# Editing a nanobody against a Roadblock/LAMTOR2 domain protein

The target is a Roadblock/LAMTOR2 domain-containing protein from an Acidobacteriota bacterium.

Target sequence: MFESRERLADDIRHLLAAVRHEADGRYACLMEPGRILFESPEPEAREEWALRRLLEERSAALFSLPGSMAGEGPAEDLFEGWEQDDFLLAFVNGRVALAVACPDAEAVRDAVMRPLRALADRLFRYNETWRLDEKGRGFFLGSARLDVVVVGRAG

Starting nanobody, numbered sequentially along its chain: QVQLVESGGGLVQPGGSLRLSCAASGFTISDFDMYWVRQAPGKGPEWLSHMEPDGDDTKYTDSVKGRFTISRDNAKNTLYLQMNSLKPDDTAVYYCVAINFDPPFEKYWGQGTQVTVSS

Here is the predicted structure of the unmutated complex.
Amino acid sequence: MFESRERLADDIRHLLAAVRHEADGRYACLMEPGRILFESPEPEAREEWALRRLLEERSAALFSLPGSMAGEGPAEDLFEGWEQDDFLLAFVNGRVALAVACPDAEAVRDAVMRPLRALADRLFRYNETWRLDEKGRGFFLGSARLDVVVVGRAG
Amino acid sequence: QVQLVESGGGLVQPGGSLRLSCAASGFTISDFDMYWVRQAPGKGPEWLSHMEPDGDDTKYTDSVKGRFTISRDNAKNTLYLQMNSLKPDDTAVYYCVAINFDPPFEKYWGQGTQVTVSS
Repeated sequence: MFESRERLADDIRHLLAAVRHEADGRYACLMEPGRILFESPEPEAREEWALRRLLEERSAALFSLPGSMAGEGPAEDLFEGWEQDDFLLAFVNGRVALAVACPDAEAVRDAVMRPLRALADRLFRYNETWRLDEKGRGFFLGSARLDVVVVGRAG
Repeated sequence: QVQLVESGGGLVQPGGSLRLSCAASGFTISDFDMYWVRQAPGKGPEWLSHMEPDGDDTKYTDSVKGRFTISRDNAKNTLYLQMNSLKPDDTAVYYCVAINFDPPFEKYWGQGTQVTVSS
């Protein structure tokens, strides 16, 4: 049967926090184009607010990364002007982006995969419970497709 | 029935130490990623430390690195947090959290134990 939307959202918040913790990240969020769905932490520090704003401003560019999100090289300009952090990006079925601002995204790429895969599954189920067609059918009942991209700070 | 029960909190003066315990029942803690999370009044939760199922890999947030040590005793099915050099900013409710990331995804959260650091 389905899990409640509240439980799924709670799981997503905790998993997002776990991913950020594993990455030693300053800020992380899940977003659709033009809309932040979840974030960790809720911004309080100036840098956290600035990162939230940056990610909102770059959301169109995030979702315009080539389908290759497999590192065709031009992603390095995506966060031009922000030199404090690397970014770890992940796309769940091409519909939702995770972004984590962290010190060394390449170093933690593999380490975040366990919490990240669980997050993708919870997020996929969350979308099914509130975005199903009128008959309640989900889009993807199997595993979510997960594409991960690292963007190092360019200076 | 799955249960996590934290204990060991209390009132302590700045510079003091406390050892928190989290007794688990209904599952084996060595199969889970274990975390300590705290929530101070009026603030969001802060994920402090993490121990992977194998027990060899630990991770700490910067605010507690060098002062707090996570450990576990598999025979007692209990997780610990040794907290040294406590500061007023460490005042919070401390929670033990267990997560199995493998499908079907399991997450368990304790009731919390209060730590108060005050002169």

Every structure here, and every gain, loss or tie in binding, is computed rather than measured.

## Round 1: D33→V

Q: The starting nanobody is our reference, the design to beat. Is D33→V in its CDR1 loop likely to make it stickier toward the target?

A: No, likely far less sticky. D33 forms a salt bridge with the target's R114, and with valine there the model cannot place the binder reliably. Valine has no charge to offer an arginine, so the lost pairing is a plausible cause. We keep D33.

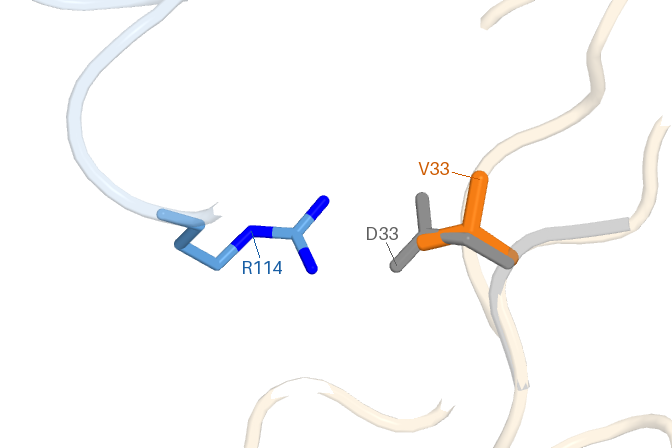
D33→V overlaid on the reference pose near the target's R114, with the old side chain gray, the new one orange and target residues blue. These views use one predicted model apiece and draw its polar contacts as dashes; the text counts only contacts that most of the models share.

## Round 2: K107→L

Q: What does K107→L in CDR3 do to affinity for the target?

A: It lowers predicted affinity sharply. K107 makes salt bridges with the target's D10 and D11, and both hydrogen-bonds to and rests against its H14. The leucine variant has no dependable pose. Leucine cannot replace the polar contacts, which this version of the binder may need. The reference stands.

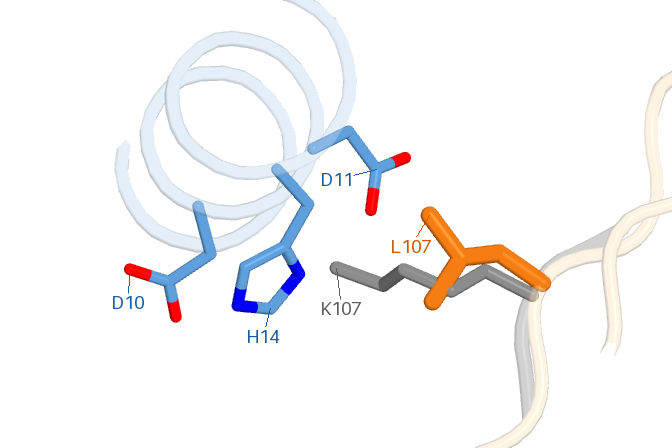
K107→L beside the target's D10, D11 and H14.

## Round 3: K59→Y

Q: Does K59→Y in CDR2 reduce binding to the target?

A: Yes, predicted binding falls steeply. K59 lies along the target's H21 and E22 and hydrogen-bonds to the E22 backbone. With tyrosine, the docking becomes uncertain. A rigid, neutral ring probably cannot stand in for a flexible, positive chain at this acidic helix end. K59 stays.

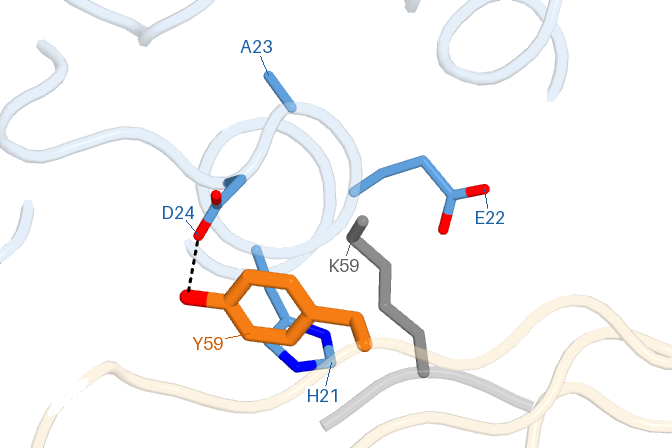
K59→Y with the target's H21, E22, A23 and D24.

## Round 4: Y35→F

Q: Is the Y35→F variant, edited in CDR1, worse at binding the target than the reference?

A: No, it is predicted to be better. Y35 only grazes the target's A18 and H21, whereas F35 sits firmly against A18. The binder's F105 also gains contact with the target's A118. Removing the hydroxyl may let the ring settle onto alanine's nonpolar methyl group. This variant becomes the reference.

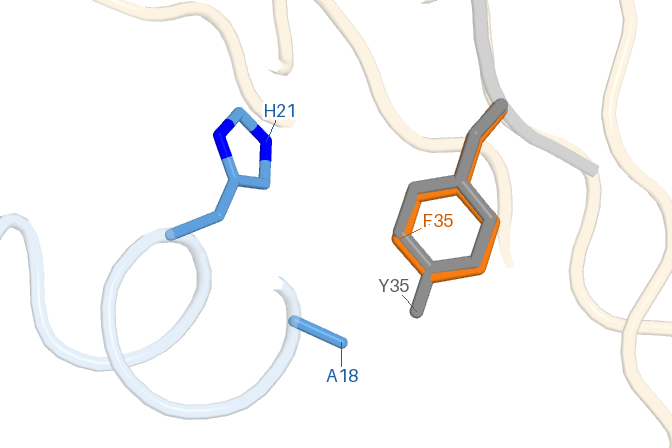
Y35→F next to the target's A18 and H21.

## Round 5: E52→Q

Q: How does E52→Q in CDR2 alter the interaction between binder and target?

A: The modelled interaction is enhanced. E52 holds a negative charge close to the target's E22, which is also negative. Glutamine is similar in shape but neutral, and it merely brushes the target's R114. The gain therefore seems to come from relieving repulsion. We carry Q52 forward alongside F35.

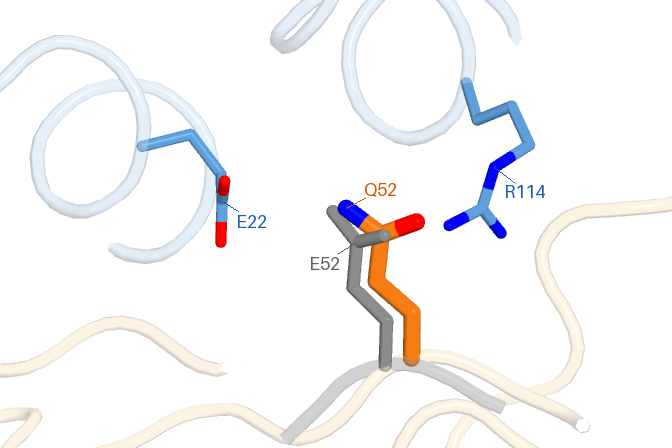
E52→Q with the target's E22 and R114.

## Round 6: P103→E

Q: If we make P103→E in CDR3, would you call the result a stronger or weaker binder?

A: Stronger, by prediction. P103 has no consistent contact with the target, and E103 lands near the target's D121, a like charge. These contacts do not explain the gain. Replacing proline may free the loop's backbone, but that is conjecture. The reference now carries Y35→F + E52→Q + P103→E.

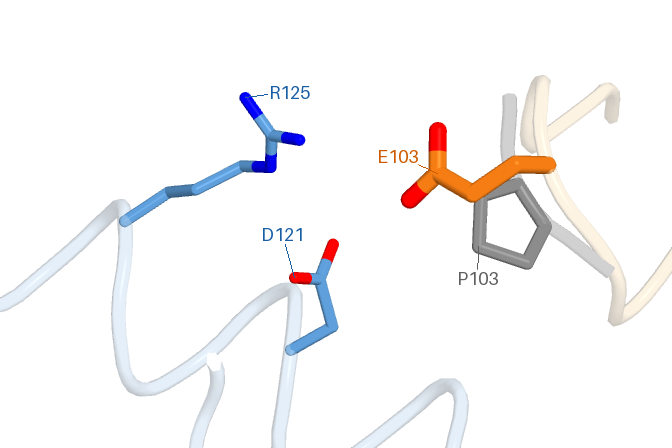
P103→E near the target's D121 and R125.

## Round 7: K59→T

Q: Is K59→T likely to make the binder stickier toward the target?

A: No, likely much less sticky. In the current reference, K59 keeps its contacts with the target's H21 and E22 and also forms a salt bridge with its D24. T59 offers only a hydrogen bond to H21. The binder's W47 stops packing against H21, and its D62 ends up near the like-charged D24. Together with the tyrosine result, this suggests that the site favors lysine's reach and charge, so we keep it.

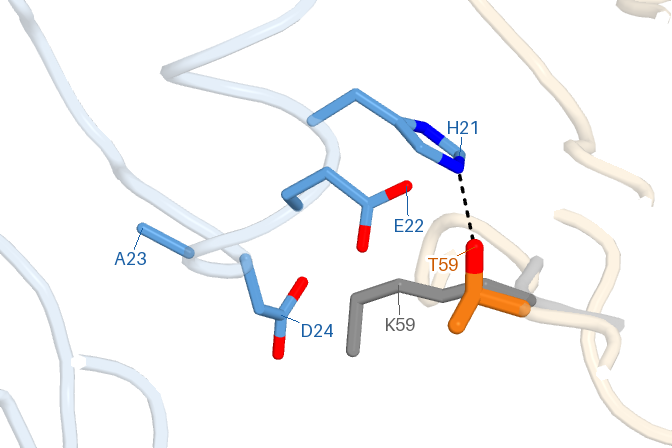
K59→T with the target's H21, E22, A23 and D24.

## Round 8: F105→A

Q: Tell me what F105→A in CDR3 does to affinity.

A: It lowers the computed affinity greatly. F105 nestles among the target's D11, L15, A118 and R122, bridging two helical stretches. With alanine, no trustworthy complex emerges. A lone methyl group presumably leaves most of that space empty. F105 remains.

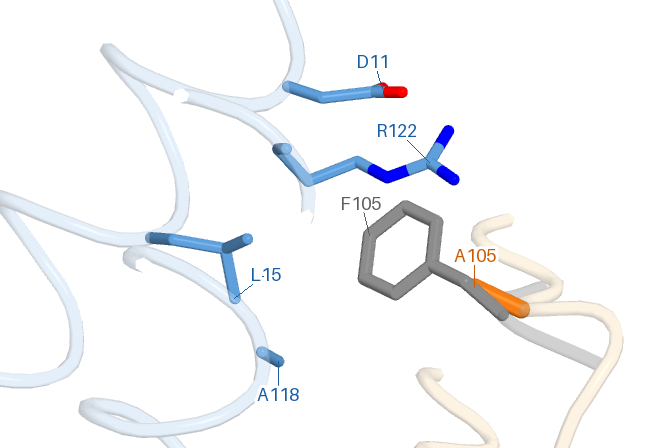
F105→A overlaid on the reference pose, with the target's D11, L15, A118 and R122.

## Round 9: F105→W

Q: Does F105→W reduce binding to the target?

A: Yes, it reduces predicted binding by a wide margin. Phenylalanine's contacts with the target's D11, L15, A118 and R122 give way to an unsettled pose. Tryptophan is also aromatic, but its double ring may be too bulky for the space. The reference is unchanged.

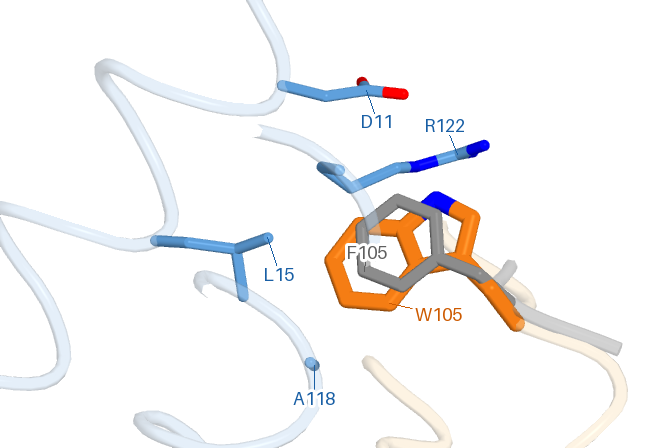
F105→W among the target's D11, L15, A118 and R122.

## Round 10: F101→W

Q: Is the F101→W variant, edited in CDR3, a worse binder than the reference?

A: Yes, it is predicted to be far worse. F101 presses against the target's L15, R114, P115 and A118. W101 keeps all of these and adds A18, but the target's R114 trades its salt bridge with the binder's D33 for one with the binder's D102. The larger ring may disturb the fit around it, so an added contact need not be a gain. We retain F101.

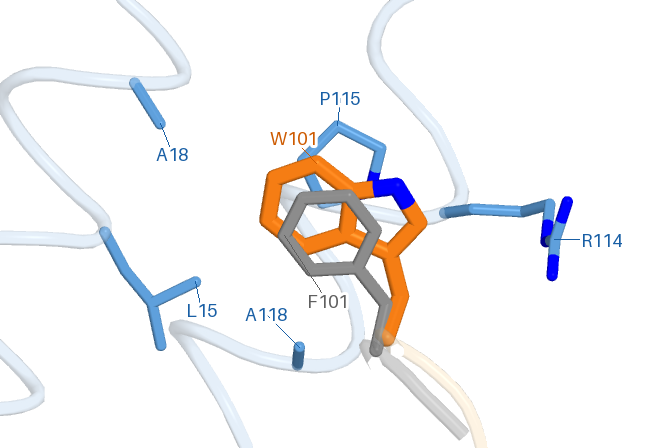
F101→W with the target's L15, A18, R114, P115 and A118.

## Round 11: K107→L

Q: How does K107→L alter the interaction when made in the present reference?

A: It leaves the predicted interaction about the same. Here K107 has a salt bridge with the target's D11, though no longer D10, and it hydrogen-bonds to and leans on the target's H14. L107 keeps only the packing against H14.

The same edit was very costly in round 2. The edits adopted since then may have made the binder less dependent on this lysine, though we cannot say which of them matters. With no gain on offer, K107 stays.

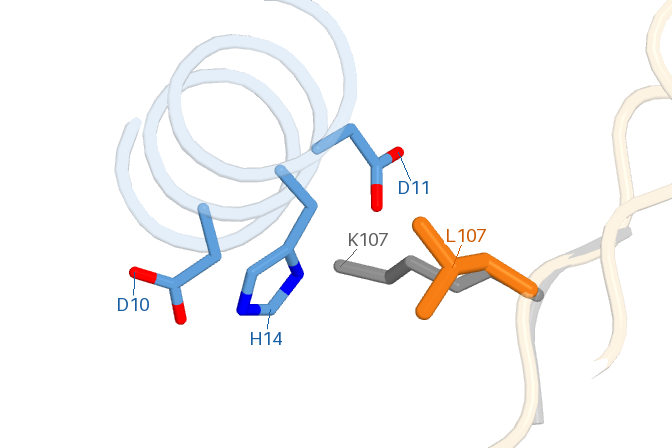
K107→L in the updated binder, beside the target's D10, D11 and H14.

## Round 12: F35→L

Q: With F35→L, would you expect a stronger or weaker binder?

A: Much weaker, in the model. F35 rests on the target's A18, while the leucine variant finds no convincing position on the target. Leucine is nonpolar too, but smaller and branched. Given the tyrosine result, this spot appears to prefer a flat ring without a polar tip. We hold on to F35.

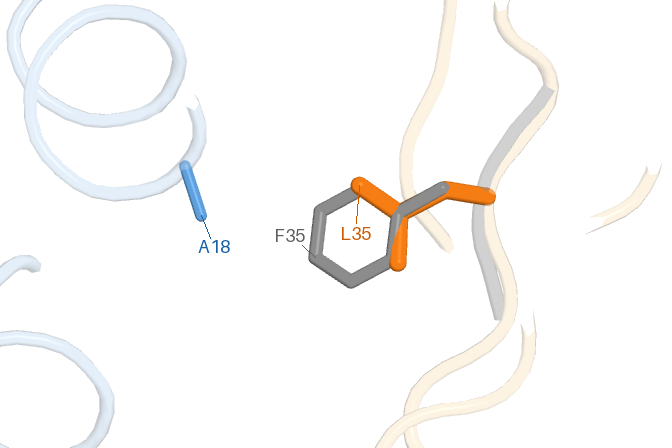
F35→L overlaid on the reference pose, facing the target's A18.

## Round 13: F101→I

Q: Is F101→I likely to make the binder stickier?

A: No, likely far less sticky. The phenyl ring covers the target's L15, R114, P115 and A118, and with isoleucine the binder's placement is in doubt. A shorter, branched side chain probably cannot span that patch, however greasy it is. The edit is dropped.

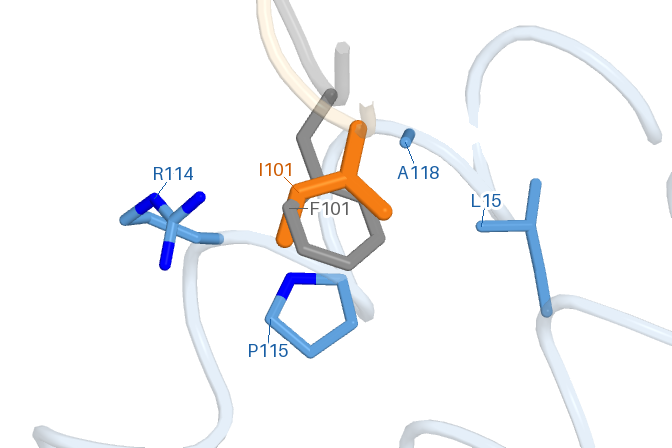
F101→I with the target's L15, R114, P115 and A118.

## Round 14: F105→P

Q: What does F105→P do to affinity for the target?

A: It lowers the expected affinity substantially. The model gives no secure pose once the ring lying against the target's D11, L15, A118 and R122 is gone. Proline fills little of that space and may also distort CDR3. We stay with the reference.

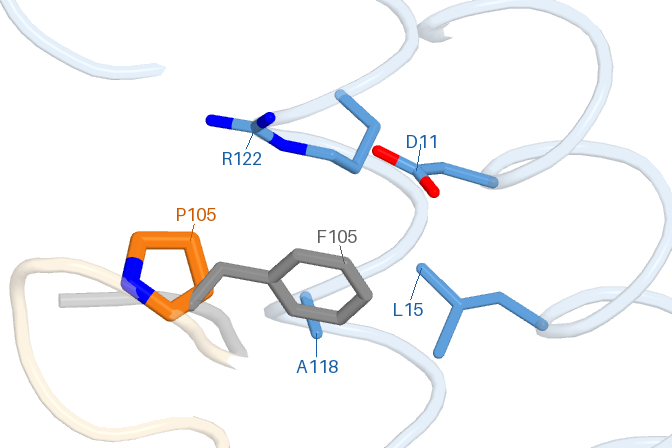
F105→P overlaid on the reference pose, with the target's D11, L15, A118 and R122.

## Round 15: F105→N

Q: Does F105→N reduce binding?

A: Yes, the predicted loss is large. Asparagine yields no reliable arrangement to replace phenylalanine's packing. The target's D11 and R122 might look like partners for an amide, but its L15 and A118 are nonpolar and probably suit a small polar group poorly. F105 is kept.

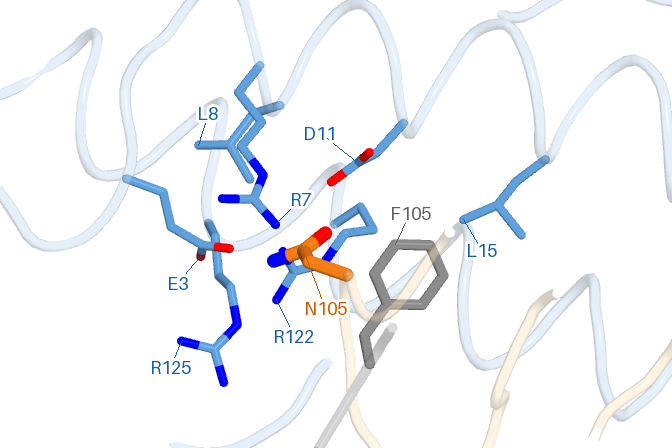
F105→N overlaid on the reference pose, with the target's E3, R7, L8, D11, L15, R122 and R125.

## Round 16: F101→E

Q: Is the F101→E variant worse at binding than the reference?

A: Yes, computed binding is much worse, and the pose is unresolved. Glutamate could in principle pair with the target's R114, but F101 also covers its L15, P115 and A118. Putting a charge against those nonpolar residues is likely costly, as is losing the ring. The reference holds.

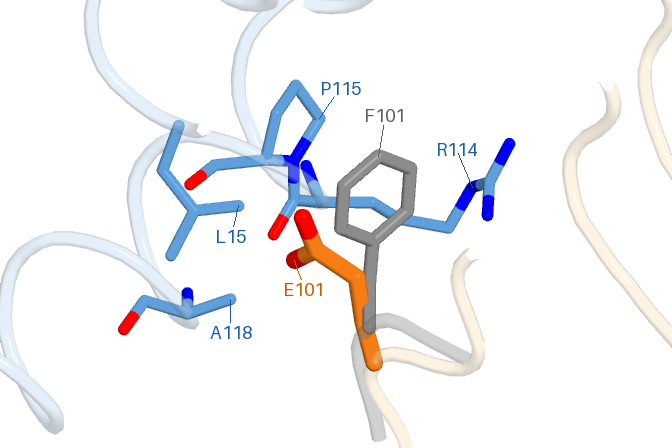
F101→E overlaid on the reference pose, with the target's L15, R114, P115 and A118.

## Round 17: F105→Y

Q: How does F105→Y alter the interaction with the target?

A: The modelled interaction is greatly diminished. Y105 still meets the target's D11, L15 and R122 but loses phenylalanine's contact with A118. That modest change hardly accounts for so large a drop. The hydroxyl may crowd a snug site, as tryptophan's bulk may have done. We keep phenylalanine.

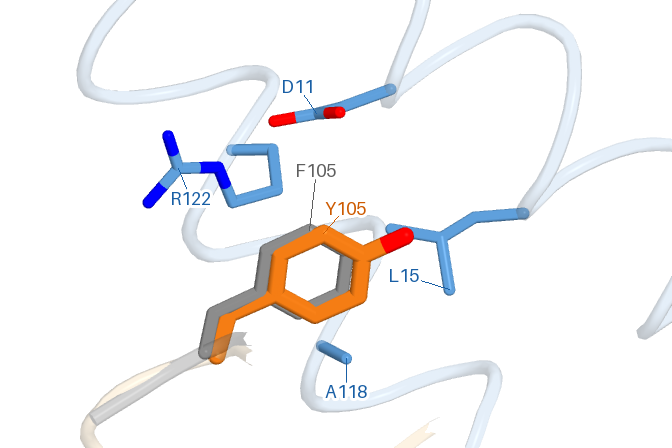
F105→Y among the target's D11, L15, A118 and R122.

## Round 18: F105→T

Q: Would you call the F105→T variant a stronger or weaker binder?

A: Far weaker, as predicted by the model, which settles on no clear binding mode. Threonine is short and partly polar, and probably cannot reach across the target's D11, L15, A118 and R122 as the ring does. F105 stays in place.

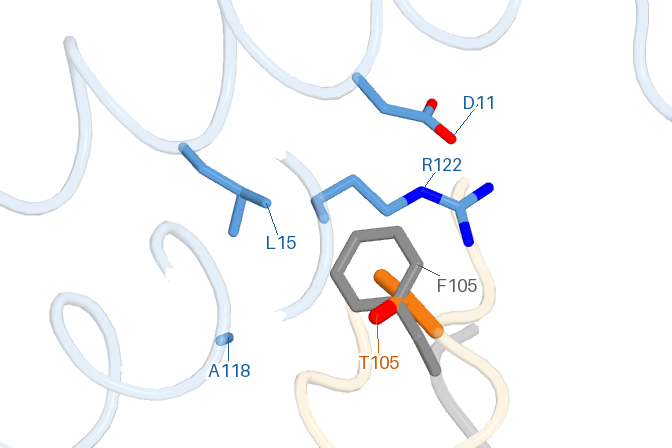
F105→T with the target's D11, L15, A118 and R122.

## What this target wants from a binder

The best design is the reference from round 6, carrying Y35→F + E52→Q + P103→E. It is predicted to bind far better than the starting nanobody, and its interface is modelled with confidence.

Final sequence: QVQLVESGGGLVQPGGSLRLSCAASGFTISDFDMFWVRQAPGKGPEWLSHMQPDGDDTKYTDSVKGRFTISRDNAKNTLYLQMNSLKPDDTAVYYCVAINFDEPFEKYWGQGTQVTVSS

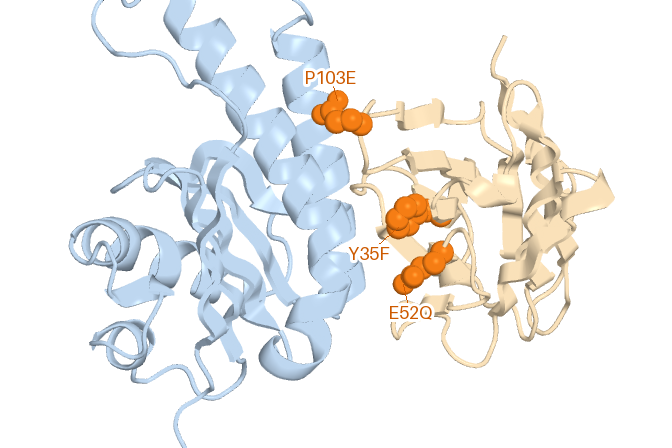
The whole final complex, with the target pale blue, the binder pale orange and the side chains that differ from the start as orange spheres.

The predictions favor phenylalanine at three binder positions. F101 and F105 cover the target's helical surface around L15 and A118, and every replacement tried, whether larger, smaller or more polar, fares far worse. F35 sits on the target's A18, where it outperforms both tyrosine and leucine.

Around this core, the predictions favor complementary charges: the binder's D33 against the target's R114, and its K59 reaching the target's E22 and D24. The binder's K107 pairs with the target's D11, although leucine does about as well in the improved design. The binder's W47 and W109 rest on the target's H14, its H50 hydrogen-bonds to E22, and its K43 pairs with E44, but none of these positions was varied.

The predictions also favor neutral glutamine over glutamate at binder position 52, whose charge would sit near the target's E22. Glutamate beats proline at binder position 103 for reasons the contacts leave open. They argue against resizing the three phenyl rings, adding polar groups to them, or giving up the charges at binder positions 33 and 59.